Client: The target is HypA, a hydrogenase maturation factor from Helicobacter. Its sequence is: MHEYSVVNDLLEQCDMYARDNNALCVERIIISIGERSAIEPSLLLSAFETFKQESRFCAKAELEIQIQKVKLQCYDCGAEFEVEALDYASCKQCGTQNVKIIAGSDMLLLSIEMNVEDNVENM

The starting design is a 64-residue minibinder: NVDLLAVRKAIKYFRERISEKAFQKFLKRLAKVKNQKEFEEVVEKFKRYVATAKVRRARVDVHQ

The two are predicted to dock like this:
Amino acid sequence: MHEYSVVNDLLEQCDMYARDNNALCVERIIISIGERSAIEPSLLLSAFETFKQESRFCAKAELEIQIQKVKLQCYDCGAEFEVEALDYASCKQCGTQNVKIIAGSDMLLLSIEMNVEDNVENM
Amino acid sequence: NVDLLAVRKAIKYFRERISEKAFQKFLKRLAKVKNQKEFEEVVEKFKRYVATAKVRRARVDVHQ
Repeated sequence: MHEYSVVNDLLEQCDMYARDNNALCVERIIISIGERSAIEPSLLLSAFETFKQESRFCAKAELEIQIQKVKLQCYDCGAEFEVEALDYASCKQCGTQNVKIIAGSDMLLLSIEMNVEDNVENM
Repeated sequence: NVDLLAVRKAIKYFRERISEKAFQKFLKRLAKVKNQKEFEEVVEKFKRYVATAKVRRARVDVHQ
């Protein structure tokens, strides 16, 4: 399952940050999902609620999903713009097809909110 | 000379209540225990750590 694999990778990444920061738990995970990422937000959230229960640090975490629009950058005129009408292949300013996608094709972990220990070094 | 059931219970108890770094310190001390008295001293030390540890909220920004 694509969404299950994505959630497992996300939870492993959050566990890494929790360990690196001396966390007791992760309370909130904030991600962005690109419109062209092929990830369905409702399915991802359902998978997250299932798999988080097995995580040492994330069992009670809440997932926040932000949707990221596709952005293009024009190689010819330099314009950067969000796509409104499913035209991912042309510059709306100059009409050229010499464009690339610079945002909206991936899922990204944005931030993690945690409860952390202050005094571990004094042990 | 060490109660192995008590050891397993202590490992589970602290794994759920302290950070990974603190837990690894617990395991290192536990590995040096030679008898029940030393085991109980390690457990008491870490119970006091749990009771007195300062905890704060933190945010880590990964992609901005």

Where does it sit on the target?

Consultant: In the model, a binder strand and its flanking loops pair with the target's backbone from L110 to D118. The binder's helices meet the target's tail, out to M123, and a patch around target R19 and R56. Both the structures and each edit's effect on binding are computed, not measured.

Client: Call the best design so far the incumbent. Does R15→L weaken the binder's hold on the target?

Consultant: No, the predicted hold becomes firmer, and this design is the new incumbent. Binder R15, in the first helix, puts its positive charge near target R56. Leucine keeps both the packing and the backbone hydrogen bond with that residue, so the gain plausibly comes from removing the repulsion.

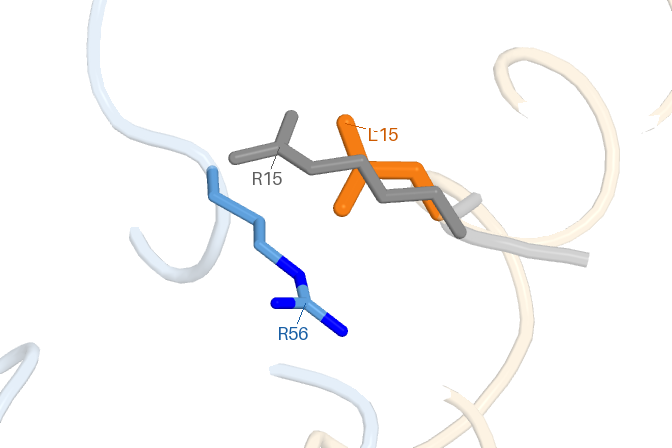
R15→L beside target R56, with the old side chain gray, the new one orange and the target blue. Each close-up shows one of several predicted models, with close polar atoms joined by dashes; the text follows the consensus of the predictions, so the two can differ.

Client: Is R59→N harmful or helpful to the complex?

Consultant: Harmful, by prediction, so R59 stays. From the binder's strand, arginine lies against target S111 and E113, whereas asparagine only grazes them and target I112. A short, neutral side chain probably offers too little reach and no charge to complement the glutamate.

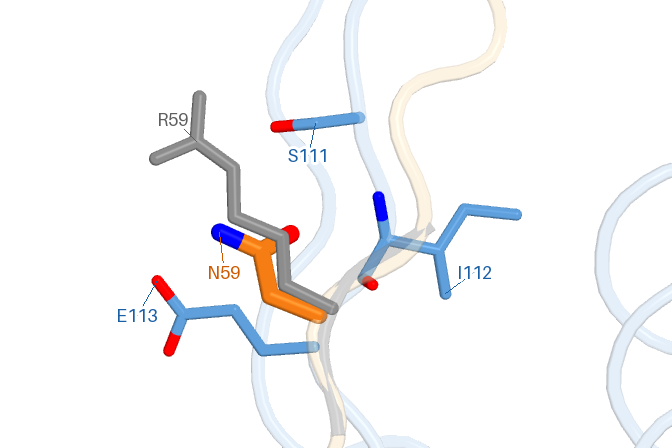
R59→N with target S111, I112 and E113.

Client: Relative to the incumbent, would Y49→L be expected to raise or lower binding?

Consultant: Lower it, most likely, and the edit is dropped. Binder Y49, in the third helix, hydrogen-bonds to target E117 and rests against both it and M123. Leucine retains only the M123 contact. Losing the polar link may explain the result, though other contacts shift too, including a lost salt bridge between binder K21 and target E121.

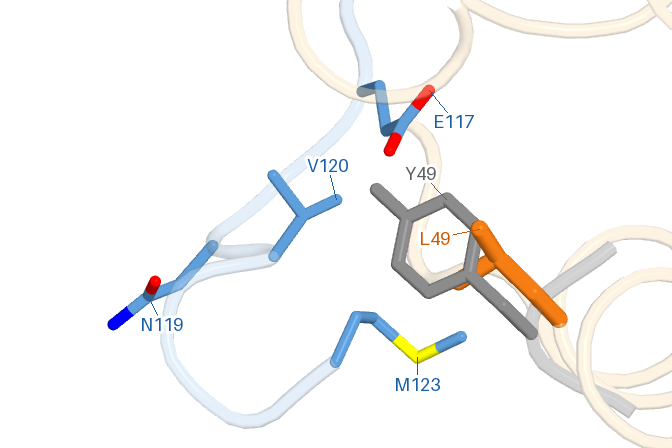
Y49→L with target E117, N119, V120 and M123.

Client: Does V62→I loosen the binder's grip?

Consultant: No, the modelled grip is about the same, and V62 stays. Just past the binder's strand, either residue nestles against target Y17 and L109 and pairs its backbone with target L110. Isoleucine also reaches target S111, but valine seems sufficient for this hydrophobic patch.

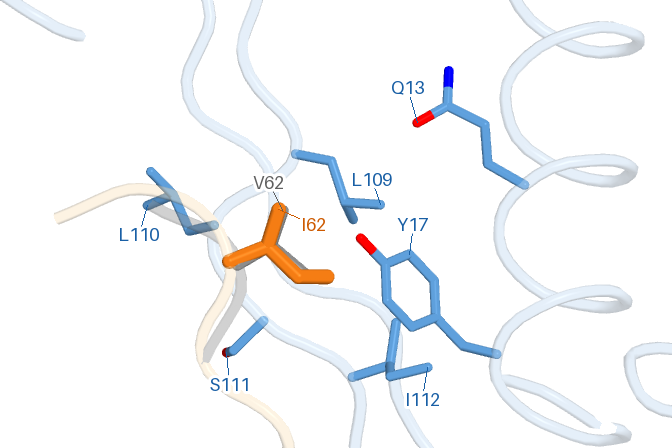
V62→I with target Q13, Y17, L109, L110, S111 and I112.

Client: Does R59→K help or harm the complex?

Consultant: Neither; it is predicted to be roughly neutral, so the incumbent stands. Lysine preserves the packing against target S111 and E113, and binder V62 picks up target I112. Set beside asparagine, this suggests that a long, positive side chain is what suits the position.

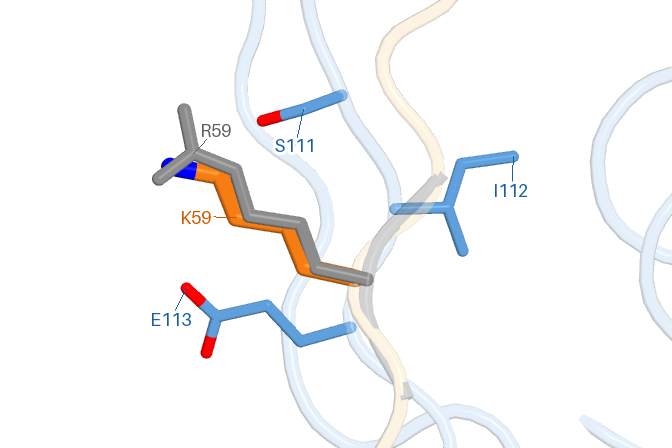
R59→K with target S111, I112 and E113.

Client: Would you expect D61→Q to raise or lower binding?

Consultant: Neither; predicted binding is essentially unchanged, and D61 stays. At this position on the binder's strand, both side chains only skim target L110 and S111, which may be why removing the charge matters little. A new contact between binder V62 and target L110 brings no evident benefit.

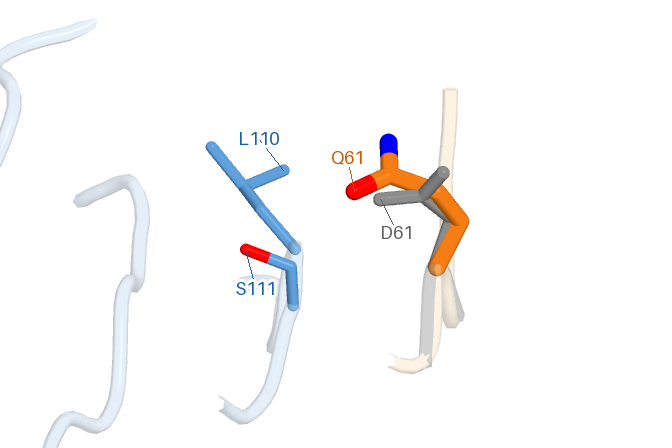
D61→Q with target L110 and S111.

Client: Does A58→V reduce the hold on the target?

Consultant: No, the computed hold is much the same, so A58 remains. Both residues touch target V116 and make a backbone hydrogen bond with target M114. That strand pairing apparently tolerates a branched side chain, although the binder's R56 loses its packing against target V116, and binder I18 loses its hydrogen bond to the target's R56.

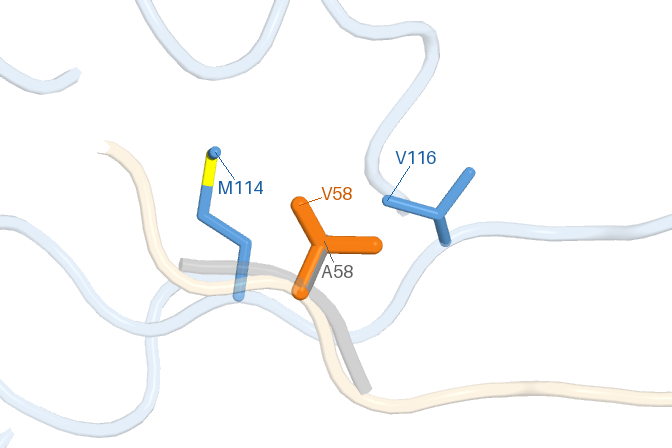
A58→V with target M114 and V116.

Client: Is F46→I helpful or harmful?

Consultant: Harmful in the prediction, so F46 stays. From the binder's third helix, both residues touch target M123, so the contacts alone don't explain the loss. An aromatic ring may cradle methionine better, or better support the binder's own fold.

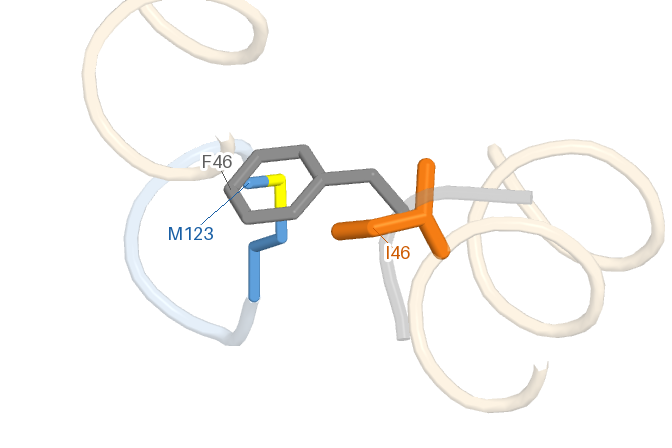
F46→I with target M123.

Client: Against the incumbent, should A53→R raise or lower binding?

Consultant: Raise it, according to the model, and the edit joins R15→L in the incumbent. Alanine, in the loop before the binder's strand, has no consistent contact with the target. Arginine reaches target L24 and E117 and forms a salt bridge with the latter. Its long stem probably supplies packing while its tip complements the acid.

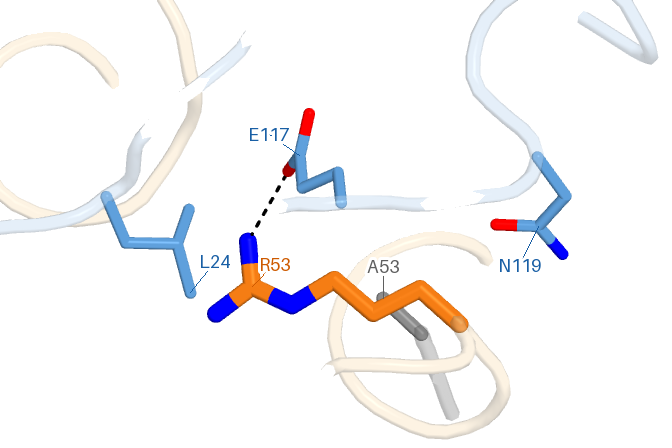
A53→R with target L24, E117 and N119.

Client: Does R59→P weaken the hold?

Consultant: Yes, the predicted hold is greatly reduced, and the edit is discarded. In the incumbent, binder R59 hydrogen-bonds to target S111 and forms a salt bridge with target E113. With proline, the binder cannot be placed reliably, so there are no new contacts to interpret. Proline lacks an amide hydrogen and constrains the backbone, so it probably distorts the pairing strand as well as removing those interactions.

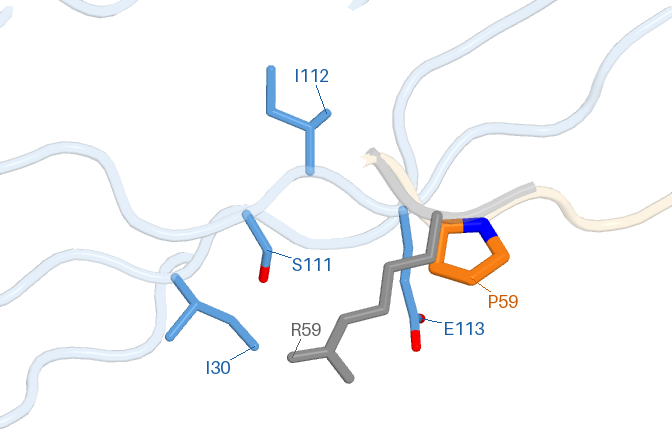
R59→P with target I30, S111, I112 and E113.

Client: Does Y49→H harm or help the complex?

Consultant: It is predicted to help, and this design becomes the incumbent. Histidine keeps tyrosine's hydrogen bond to target E117 and its packing against E117 and M123, and adds target N119. Given leucine's result, a compact ring that can hydrogen-bond seems to suit this polar tail. Nearby shifts may also count: binder A22 meets target V120, and target D118 gains a hydrogen bond with the backbone of binder K54 while losing its packing and salt bridge with binder R56.

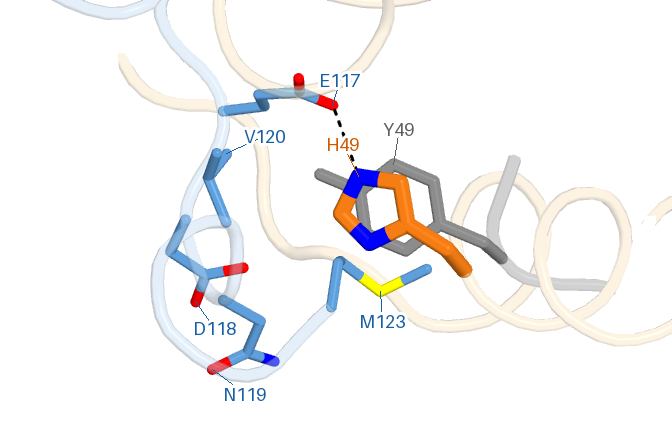
Y49→H with target E117, D118, N119, V120 and M123.

Client: Would E20→D be expected to strengthen or weaken binding?

Consultant: Neither; modelled binding stays about level, and E20 is retained. In the binder's second helix, either acid lies against target R19 and forms a salt bridge with target R56. Aspartate adds a bridge to R19 without evident gain, perhaps because water competes for these charges.

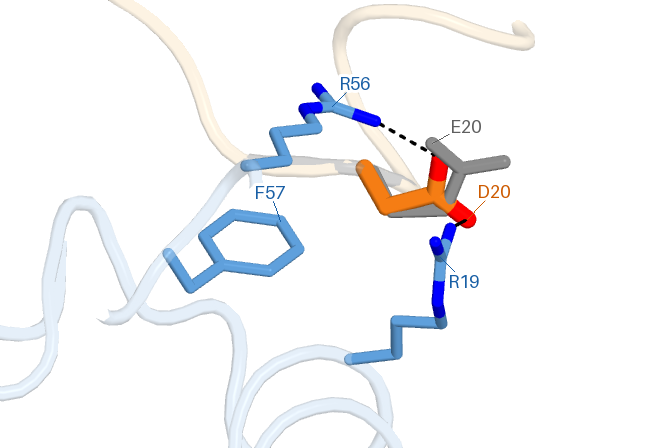
E20→D with target R19, R56 and F57.

Client: Does R53→F loosen the grip on the target?

Consultant: Yes, the predicted grip is far weaker, so R53 stays. Phenylalanine still touches target L24 and E117 but cannot form the salt bridge, which suggests that charge matters here more than bulk. A nonpolar ring is a poor neighbor for a carboxylate. Other contacts also rearrange, with binder H49 losing target N119, so the bridge may not be the whole explanation.

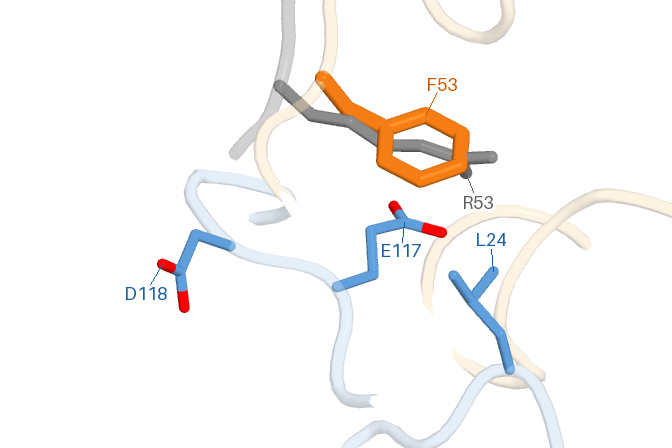
R53→F with target L24, E117 and D118.

Client: Is A58→W harmful or helpful?

Consultant: Neither; the computed effect is roughly neutral, and alanine stays. Tryptophan preserves the backbone bond to target M114 and the contact with V116, and extends to target N21, where it packs and hydrogen-bonds. The contacts don't explain why those additions bring no gain.

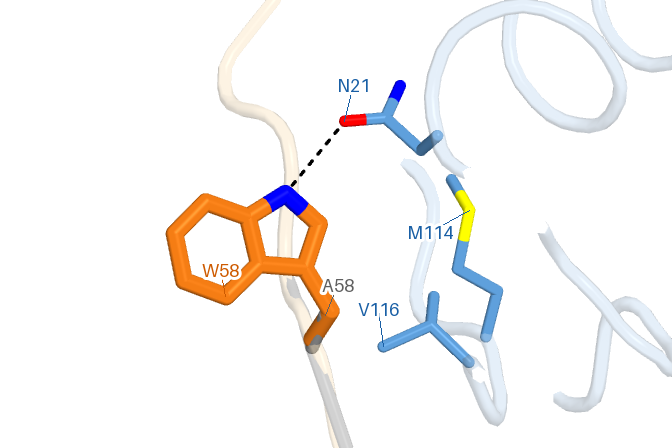
A58→W with target N21, M114 and V116.

Client: Compared with the incumbent, would K25→F raise or lower binding?

Consultant: Neither; little change is expected, so K25 remains. From the binder's second helix, lysine lies along target V120, E121 and M123 and hydrogen-bonds to the backbone of E121. Phenylalanine keeps only V120 and M123, and binder A22 loses touch with V120. A better match to those hydrophobic residues may offset the losses.

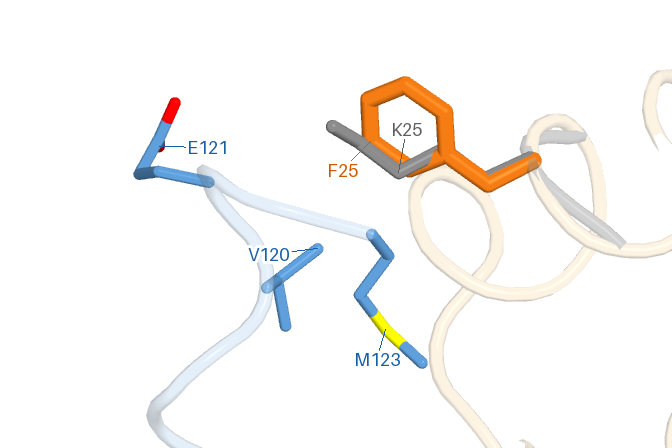
K25→F with target V120, E121 and M123.

Client: Does A58→M reduce the binder's hold?

Consultant: No, the predicted hold is essentially unaffected, and the incumbent stands. Methionine keeps alanine's links to target M114 and V116 and reaches target N21, while binder H63 loses its packing against target L110. Valine, tryptophan and methionine all fare like alanine, suggesting that this position works mainly through its backbone.

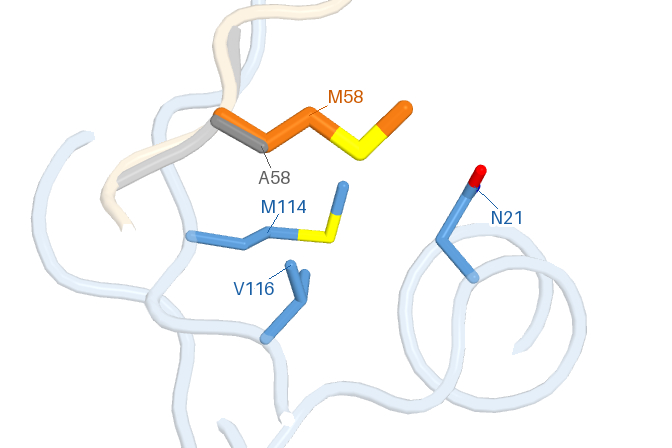
A58→M with target N21, M114 and V116.

Client: Does D61→N help or harm the complex?

Consultant: Neither, by prediction, so D61 is kept. Like aspartate and glutamine, asparagine scarcely brushes target L110 and S111. The negative charge seems to contribute little here.

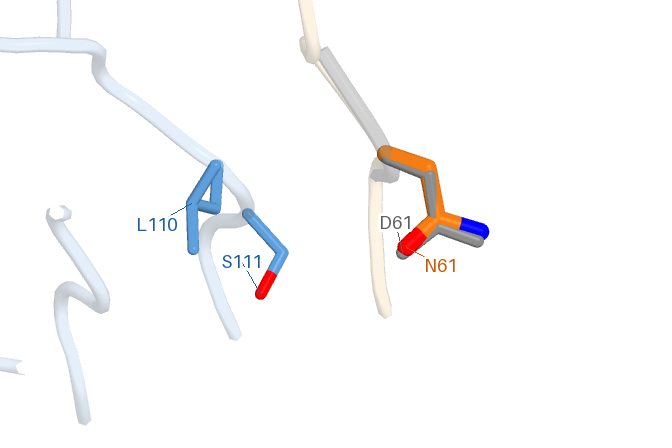
D61→N with target L110 and S111.

Client: Which design is best overall?

Consultant: The one carrying R15→L, A53→R and Y49→H. It is predicted to bind far better than the start, and its interface is modelled with confidence. Its sequence is: NVDLLAVRKAIKYFLERISEKAFQKFLKRLAKVKNQKEFEEVVEKFKRHVATRKVRRARVDVHQ

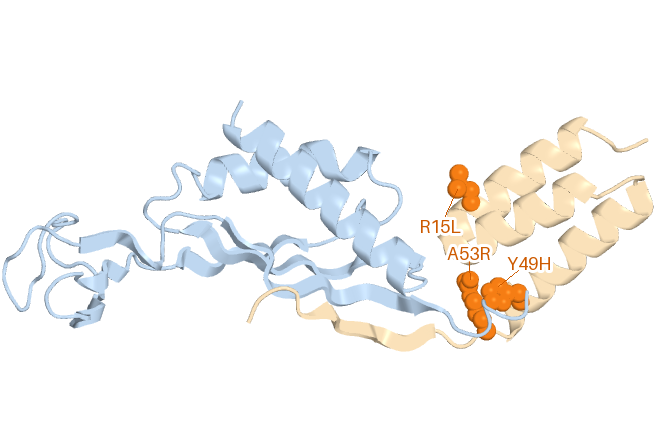
The whole final complex, with the target pale blue, the binder pale orange and the side chains that differ from the start as orange spheres.

Client: What does this target want from a binder?

Consultant: The predictions favor an undistorted strand, with the backbone of binder K54, R56, A58, V60, V62 and H63 pairing along target L110 to D118. Binder V60 and V62 provide hydrophobic contact with target Y17, and position 59 does best with a long, positive side chain beside target E113.

Around target E117, they favor arginine at binder position 53 and a hydrogen-bonding ring at 49, with histidine ahead of tyrosine. Binder position 46 prefers phenylalanine to isoleucine against target M123. Near target R56, binder position 15 prefers leucine to arginine, and either acid serves at 20.

The models argue against a positive charge at binder position 15, leucine at 49, asparagine at 59, and especially phenylalanine at 53 or proline at 59. The edits tried at binder positions 25, 58, 61 and 62 are tolerated without gain, so an added contact does not by itself mean better predicted binding.